# Editing a nanobody against a DUF402 domain-containing protein

The target is a DUF402 domain-containing protein from *Serinicoccus chungangensis*.

Target sequence: MIKKVKRPAGVFTWKAHPLGEDEHGHWLFLGQGATWLGPHAAGRVSVDAVVLVSPGQPWVTWWVDDPADPGVELDVCLPPAPSEQGDRWSYVDLELDPVLHVRTGQVEVQDWDEFGESVDTGIMDRATADLALQTAQKLRHLLAGPAPEWLPLGWSRLARAAGRPAPGPDHYAP

Starting nanobody, numbered sequentially along the chain: DVQLQASGGGSVQAGGSLRLSCVASQNVLDFKELGWYRQVPGSQRERVALIVGFLLEYAGSVEGRFTISRDNAKNSIYLQMNNLKPEDSAVYYCRAYTKREYWGQGTQVTVSS

Predicted complex (target, then binder):
């Protein structure tokens, strides 16, 4: 279970399956058709995804295997918290999402409008906004530079959990 | 100016199936939200099914019977409607959203008992 808290929009939850923990954090898998619940809607995930939750880090990493646009999305957030049993994760989303579009190599930060609105309305205080901006800038540079060790691991973990062959070196190339 | 052209409506008996299509005048990947709403006379348009990024969203009344999909090569979205019920009768509108919303002109679906 992954729980994302968006202010003021509300709580979003995804049914996710733990894949285990390593030195990078806790890995979770969402297969196509996995259920999600939001404050005003419910539905299904349309693609396979893997999530890495790194406790103490102000972001959560999503590998999204969308056949049209596979990508790595980093949700800038307050550091994630485990449930009492450690089988569920919750985080407060801070709106900014650095994204790597793997086939083009394009890196961008999404949802500037939502971020600006949160700051302008006072929902997000100045210290939290500064943390979100610093984190998003750090992550944009990280995604634009040499791949960190854990980045290709996410694609390998996704392929294994989905029951697919491991991706080749050019599988997500343009 | 985005144009959306909806089609595929018609008359069908309860239990039947229909597939709606909506062709966009630009790449459907450019939109944050894509989907279908429906309206009966005298009511507000209600959400039927949406694509929001990699999330598919369904109204509770259609979950398990309707499937939304996207074909990026044809700049199209589809609504496969199975096991249709008389209460599904409405005008179905496709909608696209990024910073503003765009609507198609709608297609009539009529389900007889």
């Amino acid at each position: 279970m992954i729980k994302k808290v968006k202010r003021p929009a509300g709580v979003f939850t995804w049914k996710a399956h733990p894949l285990g923990e390593d030195e990078h954090g806790h890995w979770l898998f969402l297969g196509q058709g996995a259920t999600w619940l939001g404050p005003h809607a419910a539905g299904r995930v349309s693609v396979d995804a893997v999530v890495l939750v790194s406790p103490g880090q102000p972001w959560v990493t999503w590998w999204v295997d969308d056949p049209a646009d596979p990508g790595v999305e980093l949700d800038v957030c307050l550091p994630p918290a485990p449930s009492e049993q450690g089988d569920r994760w919750s985080y407060v989303d801070l709106e900014l999402d650095p994204v790597l579009h793997v086939r083009t190599g394009q890196v961008e930060v999404q949802d500037w409008d939502e971020f600006g609105e949160s700051v302008d309305t006072g929902i997000m205080d100045r210290a939290t906004a500064d943390l979100a901006l610093q984190t998003a800038q750090k992550l944009r540079h990280l995604l634009a530079g040499p791949a960190p060790e854990w980045l290709p691991l996410g694609w390998s973990r996704l392929a294994r959990a989905a029951g697919r062959p491991a991706p080749g070196p050019d599988h997500y190339a343009p | 100016d985005v144009q959306l052209q909806a089609s595929g409506g018609g008359s069908v008996q309860a239990g039947g199936s229909l597939r709606l299509s909506c062709v966009a005048s630009q790449n459907v990947l450019d939109f944050k939200e894509l989907g279908w709403y429906r309206q009966v006379p005298g009511s507000q348009r209600e959400r039927v099914a949406l694509i929001v990024g990699f999330l598919l969203e369904y109204a509770g009344s259609v979950e398990g019977r309707f499937t939304i999909s996207r074909d990026n090569a044809k700049n199209s979205i589809y609504l496969q409607m199975n096991n249709l019920k008389p209460e599904d009768s409405a005008v179905y509108y496709c909608r696209a959203y990024t910073k503003r919303e765009y609507w198609g002109q709608g297609t009539q679906v009529t389900v007889s008992s």

None of these binders has been made or tested; all structures and binding effects are predictions.

## Round 1: L55I

Q: What happens when the binder's CDR2 receives the edit L55I?

A: It is predicted to strengthen binding. Leucine packs against the target's W36, and so does isoleucine, so the contacts alone do not explain the gain. Isoleucine branches closer to the backbone and favors an extended chain, which may suit a segment that hydrogen-bonds alongside a target strand. L55I enters the baseline.

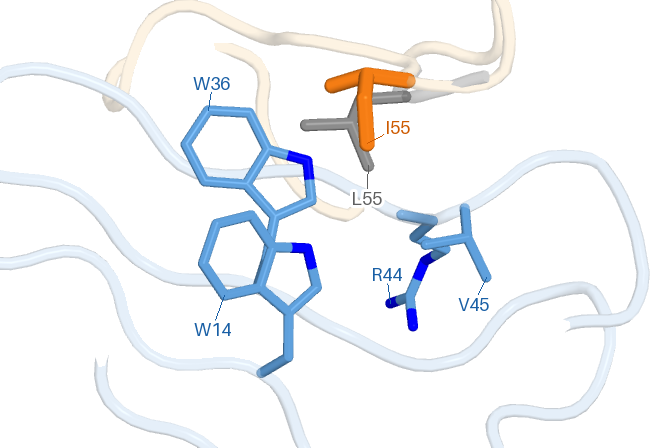
L55I near target W14, W36, R44 and V45, with the old side chain gray, the new one orange and target residues blue. Only one of the repeated predictions is pictured each time, with dashes for its possible hydrogen bonds; the text counts only contacts that most of the models share.

## Round 2: F54Y

Q: How does the binder respond to F54Y, which adds a hydroxyl to a CDR2 ring?

A: Predicted binding is about the same. F54 packs against the target's V45, V47, W62 and V64, and its backbone hydrogen-bonds to target S46. Tyrosine keeps the S46 bonds and the V47 and V64 contacts. It also packs against and hydrogen-bonds to target E73, but loses V45 and W62. The polar gain and hydrophobic loss may cancel, and the baseline keeps F54.

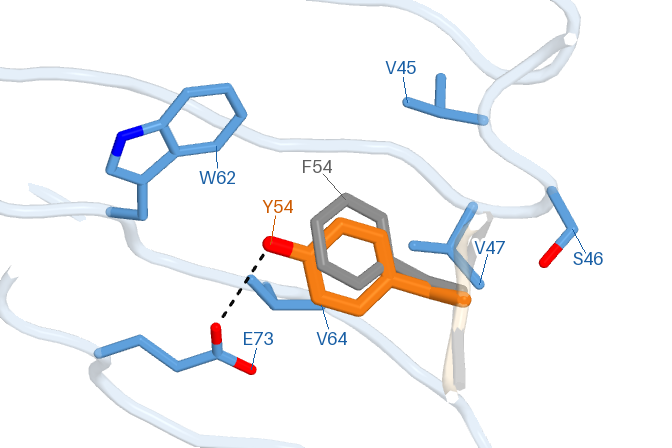
F54Y with target V45, S46, V47, W62, V64 and E73.

## Round 3: G53L

Q: What does G53L do at the neighboring CDR2 position?

A: It is predicted to destabilize the complex severely. The binder's G53 only grazes target S46, and with leucine there, no reliable binding arrangement emerges. Glycine takes little room and permits backbone angles that other residues resist, so leucine may crowd the site or distort the loop. G53 stays.

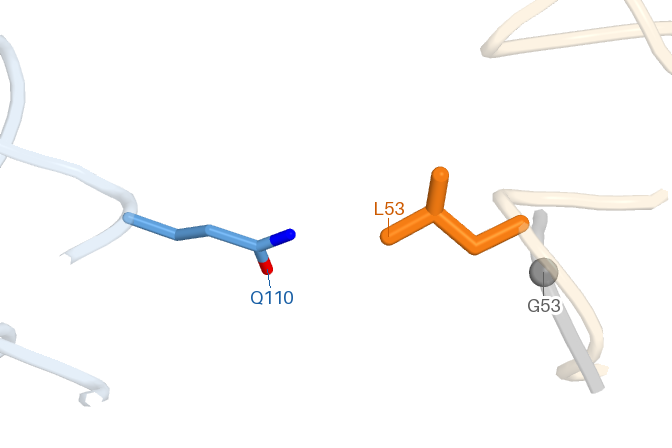
G53L laid onto the baseline's pose, with target Q110.

## Round 4: Y58V

Q: How does the design fare with Y58V, farther along CDR2?

A: It underperforms the baseline badly in silico. The binder's Y58 forms a backbone hydrogen bond with target A42 and rests against target G43. The valine variant cannot be placed on the target with confidence. A glycine leaves a flat patch of backbone exposed, which a ring probably covers better than a short, branched side chain. The edit is dropped.

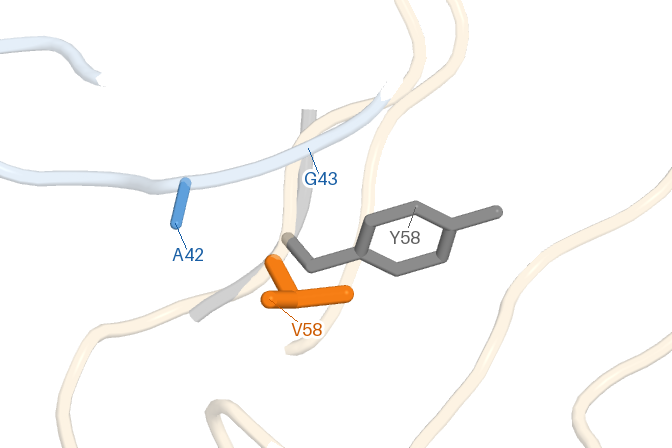
Y58V beside target A42 and G43.

## Round 5: V28I

Q: What follows from V28I in the binder's CDR1?

A: The edit is predicted to be harmless, though no help. Neither valine nor isoleucine makes a lasting contact with the target, so the extra carbon apparently has nothing to pack against across the interface. The baseline retains V28.

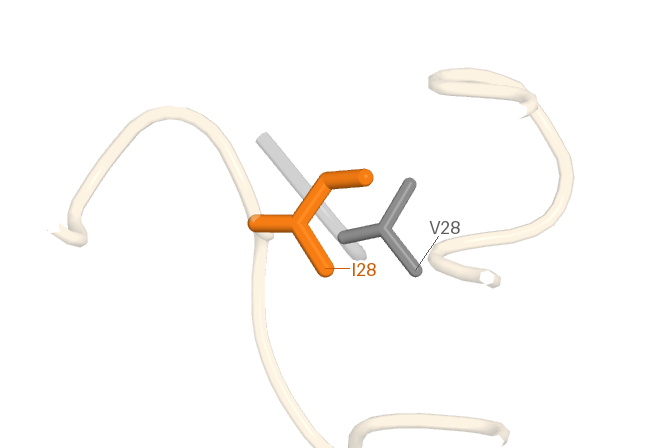
V28I, with no target residue close enough to be drawn.

## Round 6: Y58F

Q: What is the effect of Y58F, which removes a hydroxyl from the binder's CDR2?

A: The variant performs about as well as the baseline in silico. F58 preserves the backbone hydrogen bond to target A42, although the contact with target G43 drops away. Set beside the valine result, this suggests that the ring matters and the hydroxyl is dispensable. With nothing gained, Y58 remains.

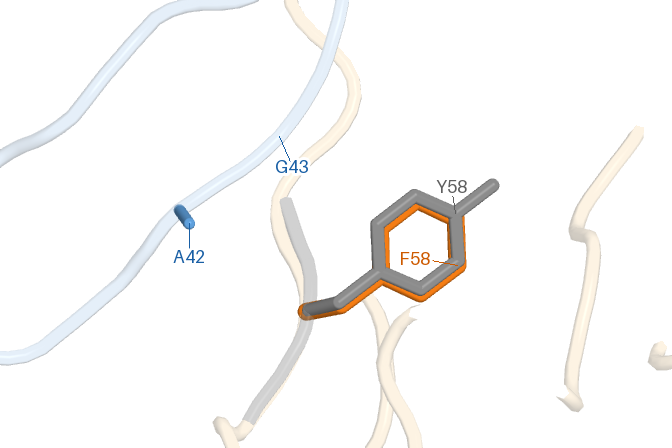
Y58F beside target A42 and G43.

## Round 7: L29A

Q: What comes of shortening a CDR1 side chain with L29A?

A: Predicted binding is essentially unchanged. The binder's L29 packs against A68 in a target loop, whereas alanine has no stable contact with the target. That small hydrophobic contact therefore seems to contribute little. The baseline keeps L29.

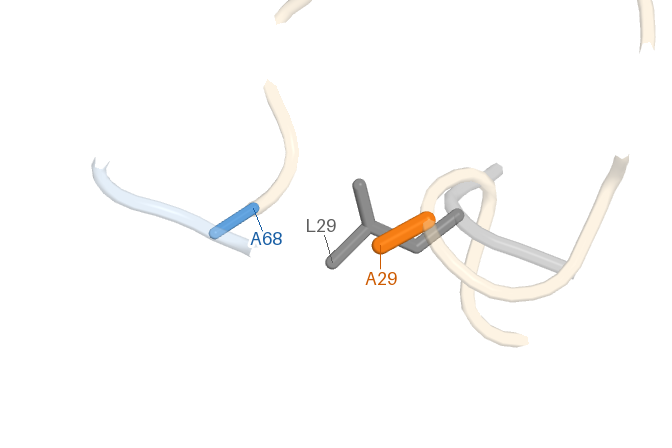
L29A near target A68.

## Round 8: F54W

Q: How does the binder fare with F54W, a larger ring system in CDR2?

A: It outperforms the baseline in silico. W54 keeps phenylalanine's packing against target V45, V47, W62 and V64, along with the backbone bonds to target S46. It adds a hydrogen bond to target E73, presumably through the indole NH. Tyrosine also reaches E73 but gives up part of the hydrophobic patch, so tryptophan's advantage probably lies in satisfying both. F54W joins L55I in the baseline.

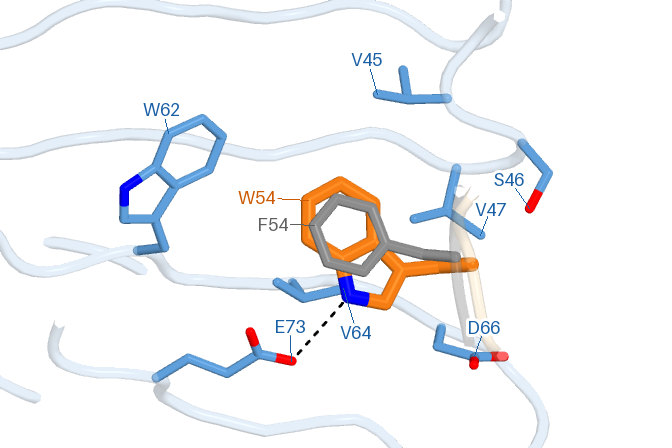
F54W with target V45, S46, V47, W62, V64, D66 and E73.

## Round 9: L56G

Q: What happens when L56G removes a side chain from the binder's CDR2?

A: Binding is predicted to weaken sharply. L56 hydrogen-bonds through its backbone to target W36 and R44 and packs against target S46. With glycine, the modelled complex has no dependable arrangement. Glycine could in principle make the same backbone bonds, so the likely causes are lost packing and a chain too flexible to hold those bonds in line. L56 is retained.

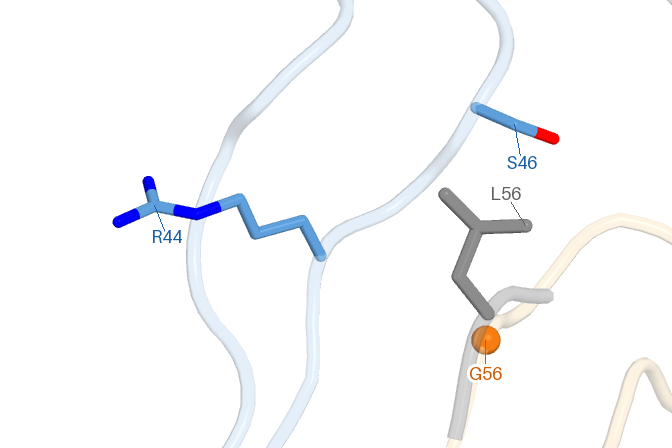
L56G beside target R44 and S46.

## Round 10: W54N

Q: What does the CDR2 edit W54N do to the complex?

A: A large destabilization is predicted. The binder's W54 spans target V45, V47, W62 and V64 while bonding to S46 and E73, and the asparagine variant finds no convincing placement. Its amide can donate a hydrogen bond, but is probably too small and polar to replace a ring on this hydrophobic surface. The baseline keeps W54.

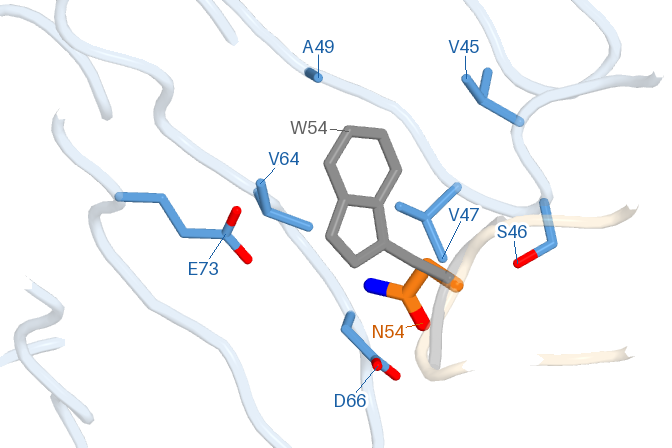
W54N laid onto the baseline's pose, with target V45, S46, V47, A49, V64, D66 and E73.

## Round 11: I55N

Q: How does I55N, next door in CDR2, compare with the baseline?

A: It is predicted to be very harmful. The binder's I55 packs against target W36, while the asparagine variant has no trustworthy binding position. Leucine and isoleucine both work here and asparagine is not much smaller, so polarity is the likelier problem. An amide against the tryptophan may lose contact with water and gain little in return. I55 stays.

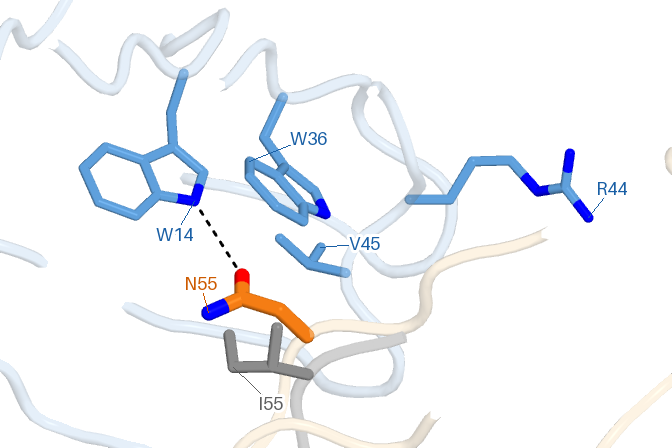
I55N near target W14, W36, R44 and V45.

## Round 12: Y58F

Q: What does Y58F do now that the binder's CDR2 carries W54?

A: Again, predicted binding hardly moves. This time F58 keeps both the backbone hydrogen bond to target A42 and the packing against target G43. The same outcome in two backgrounds supports the inference that the hydroxyl adds little. The baseline continues with Y58.

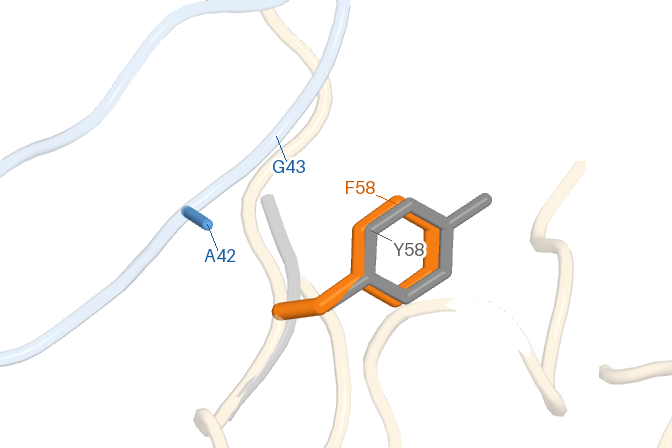
Y58F in the W54 background, beside target A42 and G43.

## Round 13: W54S

Q: What results from W54S in the binder's CDR2?

A: The variant underperforms by a wide margin in silico. Its position on the target is uncertain, so none of W54's contacts can be assumed to survive. Serine would cover little of the patch formed by target V45, V47, W62 and V64. All three aromatic residues tried here support the modelled complex and neither small polar one does, which points to a need for broad hydrophobic packing. W54 remains.

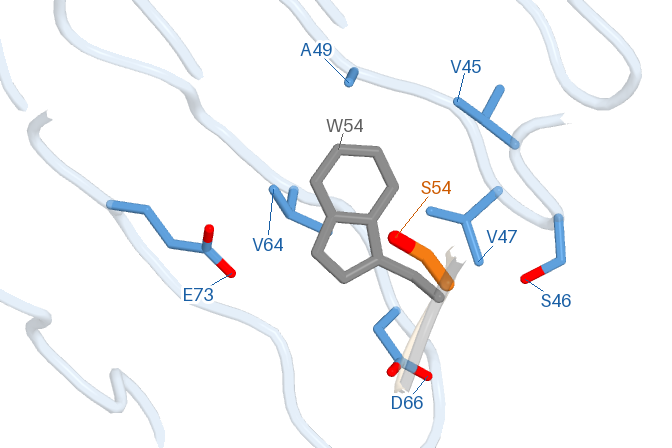
W54S laid onto the baseline's pose, with target V45, S46, V47, A49, V64, D66 and E73.

## Round 14: Y58S

Q: How does the binder respond to Y58S, which leaves a hydroxyl but no ring at this CDR2 position?

A: The edit is predicted to weaken binding greatly. S58 keeps the backbone hydrogen bond to target A42 but loses the packing against target G43. That loss is not a full explanation, because phenylalanine lacks the same contact in round 6 at no apparent cost. Serine and valine both lack an aromatic ring, which may shield the backbone bond or support the binder's own structure. The edit is discarded.

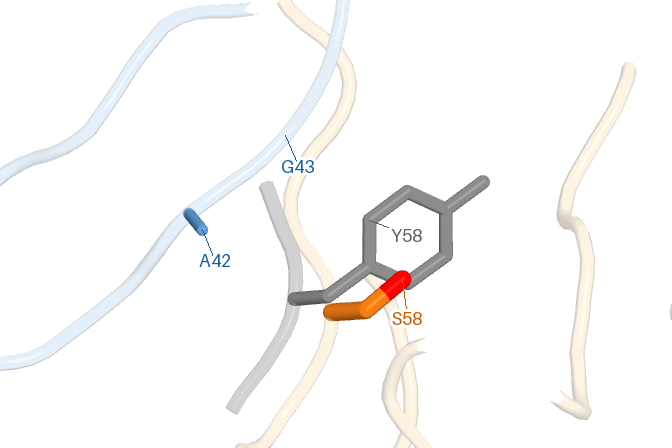
Y58S beside target A42 and G43.

## Round 15: L29I

Q: What is the effect of L29I in the binder's CDR1?

A: It makes no appreciable difference in silico. Isoleucine packs against target A68 just as leucine does. Together with the alanine result, this suggests a peripheral position where side-chain shape matters little. The baseline keeps L29.

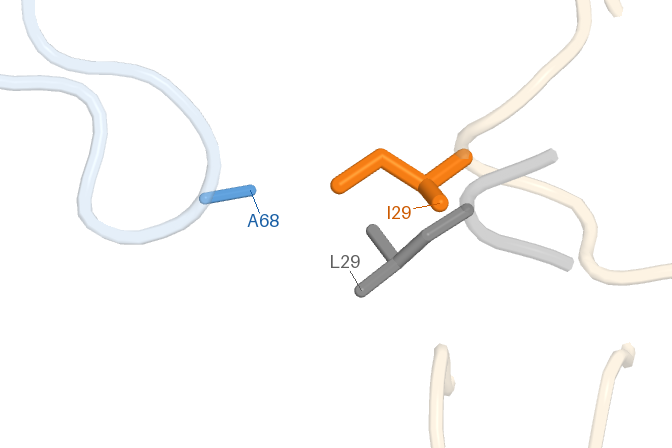
L29I near target A68.

## The resulting design

The best design carries L55I and F54W and far outperforms the starting nanobody in silico, although its interface is predicted with only moderate confidence.

Final sequence: DVQLQASGGGSVQAGGSLRLSCVASQNVLDFKELGWYRQVPGSQRERVALIVGWILEYAGSVEGRFTISRDNAKNSIYLQMNNLKPEDSAVYYCRAYTKREYWGQGTQVTVSS

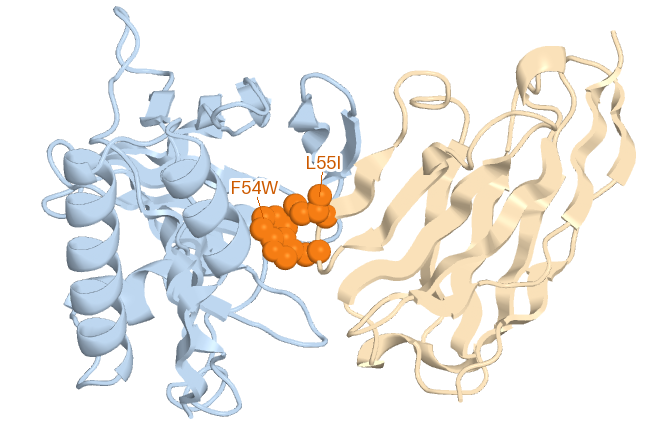
The whole final complex, with the target pale blue, the binder pale orange and the side chains that differ from the start as orange spheres.

## What this target wants from a binder

The predictions favor an interface carried by binder positions 54 to 58 in CDR2, whose backbone pairs with the target at A42, R44 and S46. Position 54 needs a large aromatic side chain, ideally tryptophan, which covers target V45, V47, W62 and V64 and also bonds to E73. Position 55 wants a hydrophobic residue against target W36, with isoleucine preferred over leucine. Leucine suits position 56, and either tyrosine or phenylalanine suits position 58. The binder's E57 packs against target W36 and A41 but is never varied, so its preferences are unknown.

Outside CDR2, binder positions 28 and 29 tolerate the edits tried without any predicted gain. In the framework, R47 hydrogen-bonds to the backbone of target H40, and E63 packs against target A42. The starting salt bridges, from binder E63 to target R44 and from binder R70 to target D66, are absent from the final model and seem inessential.

The predictions argue against replacing the binder's G53 with a bulky residue such as leucine, putting small polar residues at 54 or asparagine at 55, reducing 56 to glycine, or removing the aromatic ring at 58.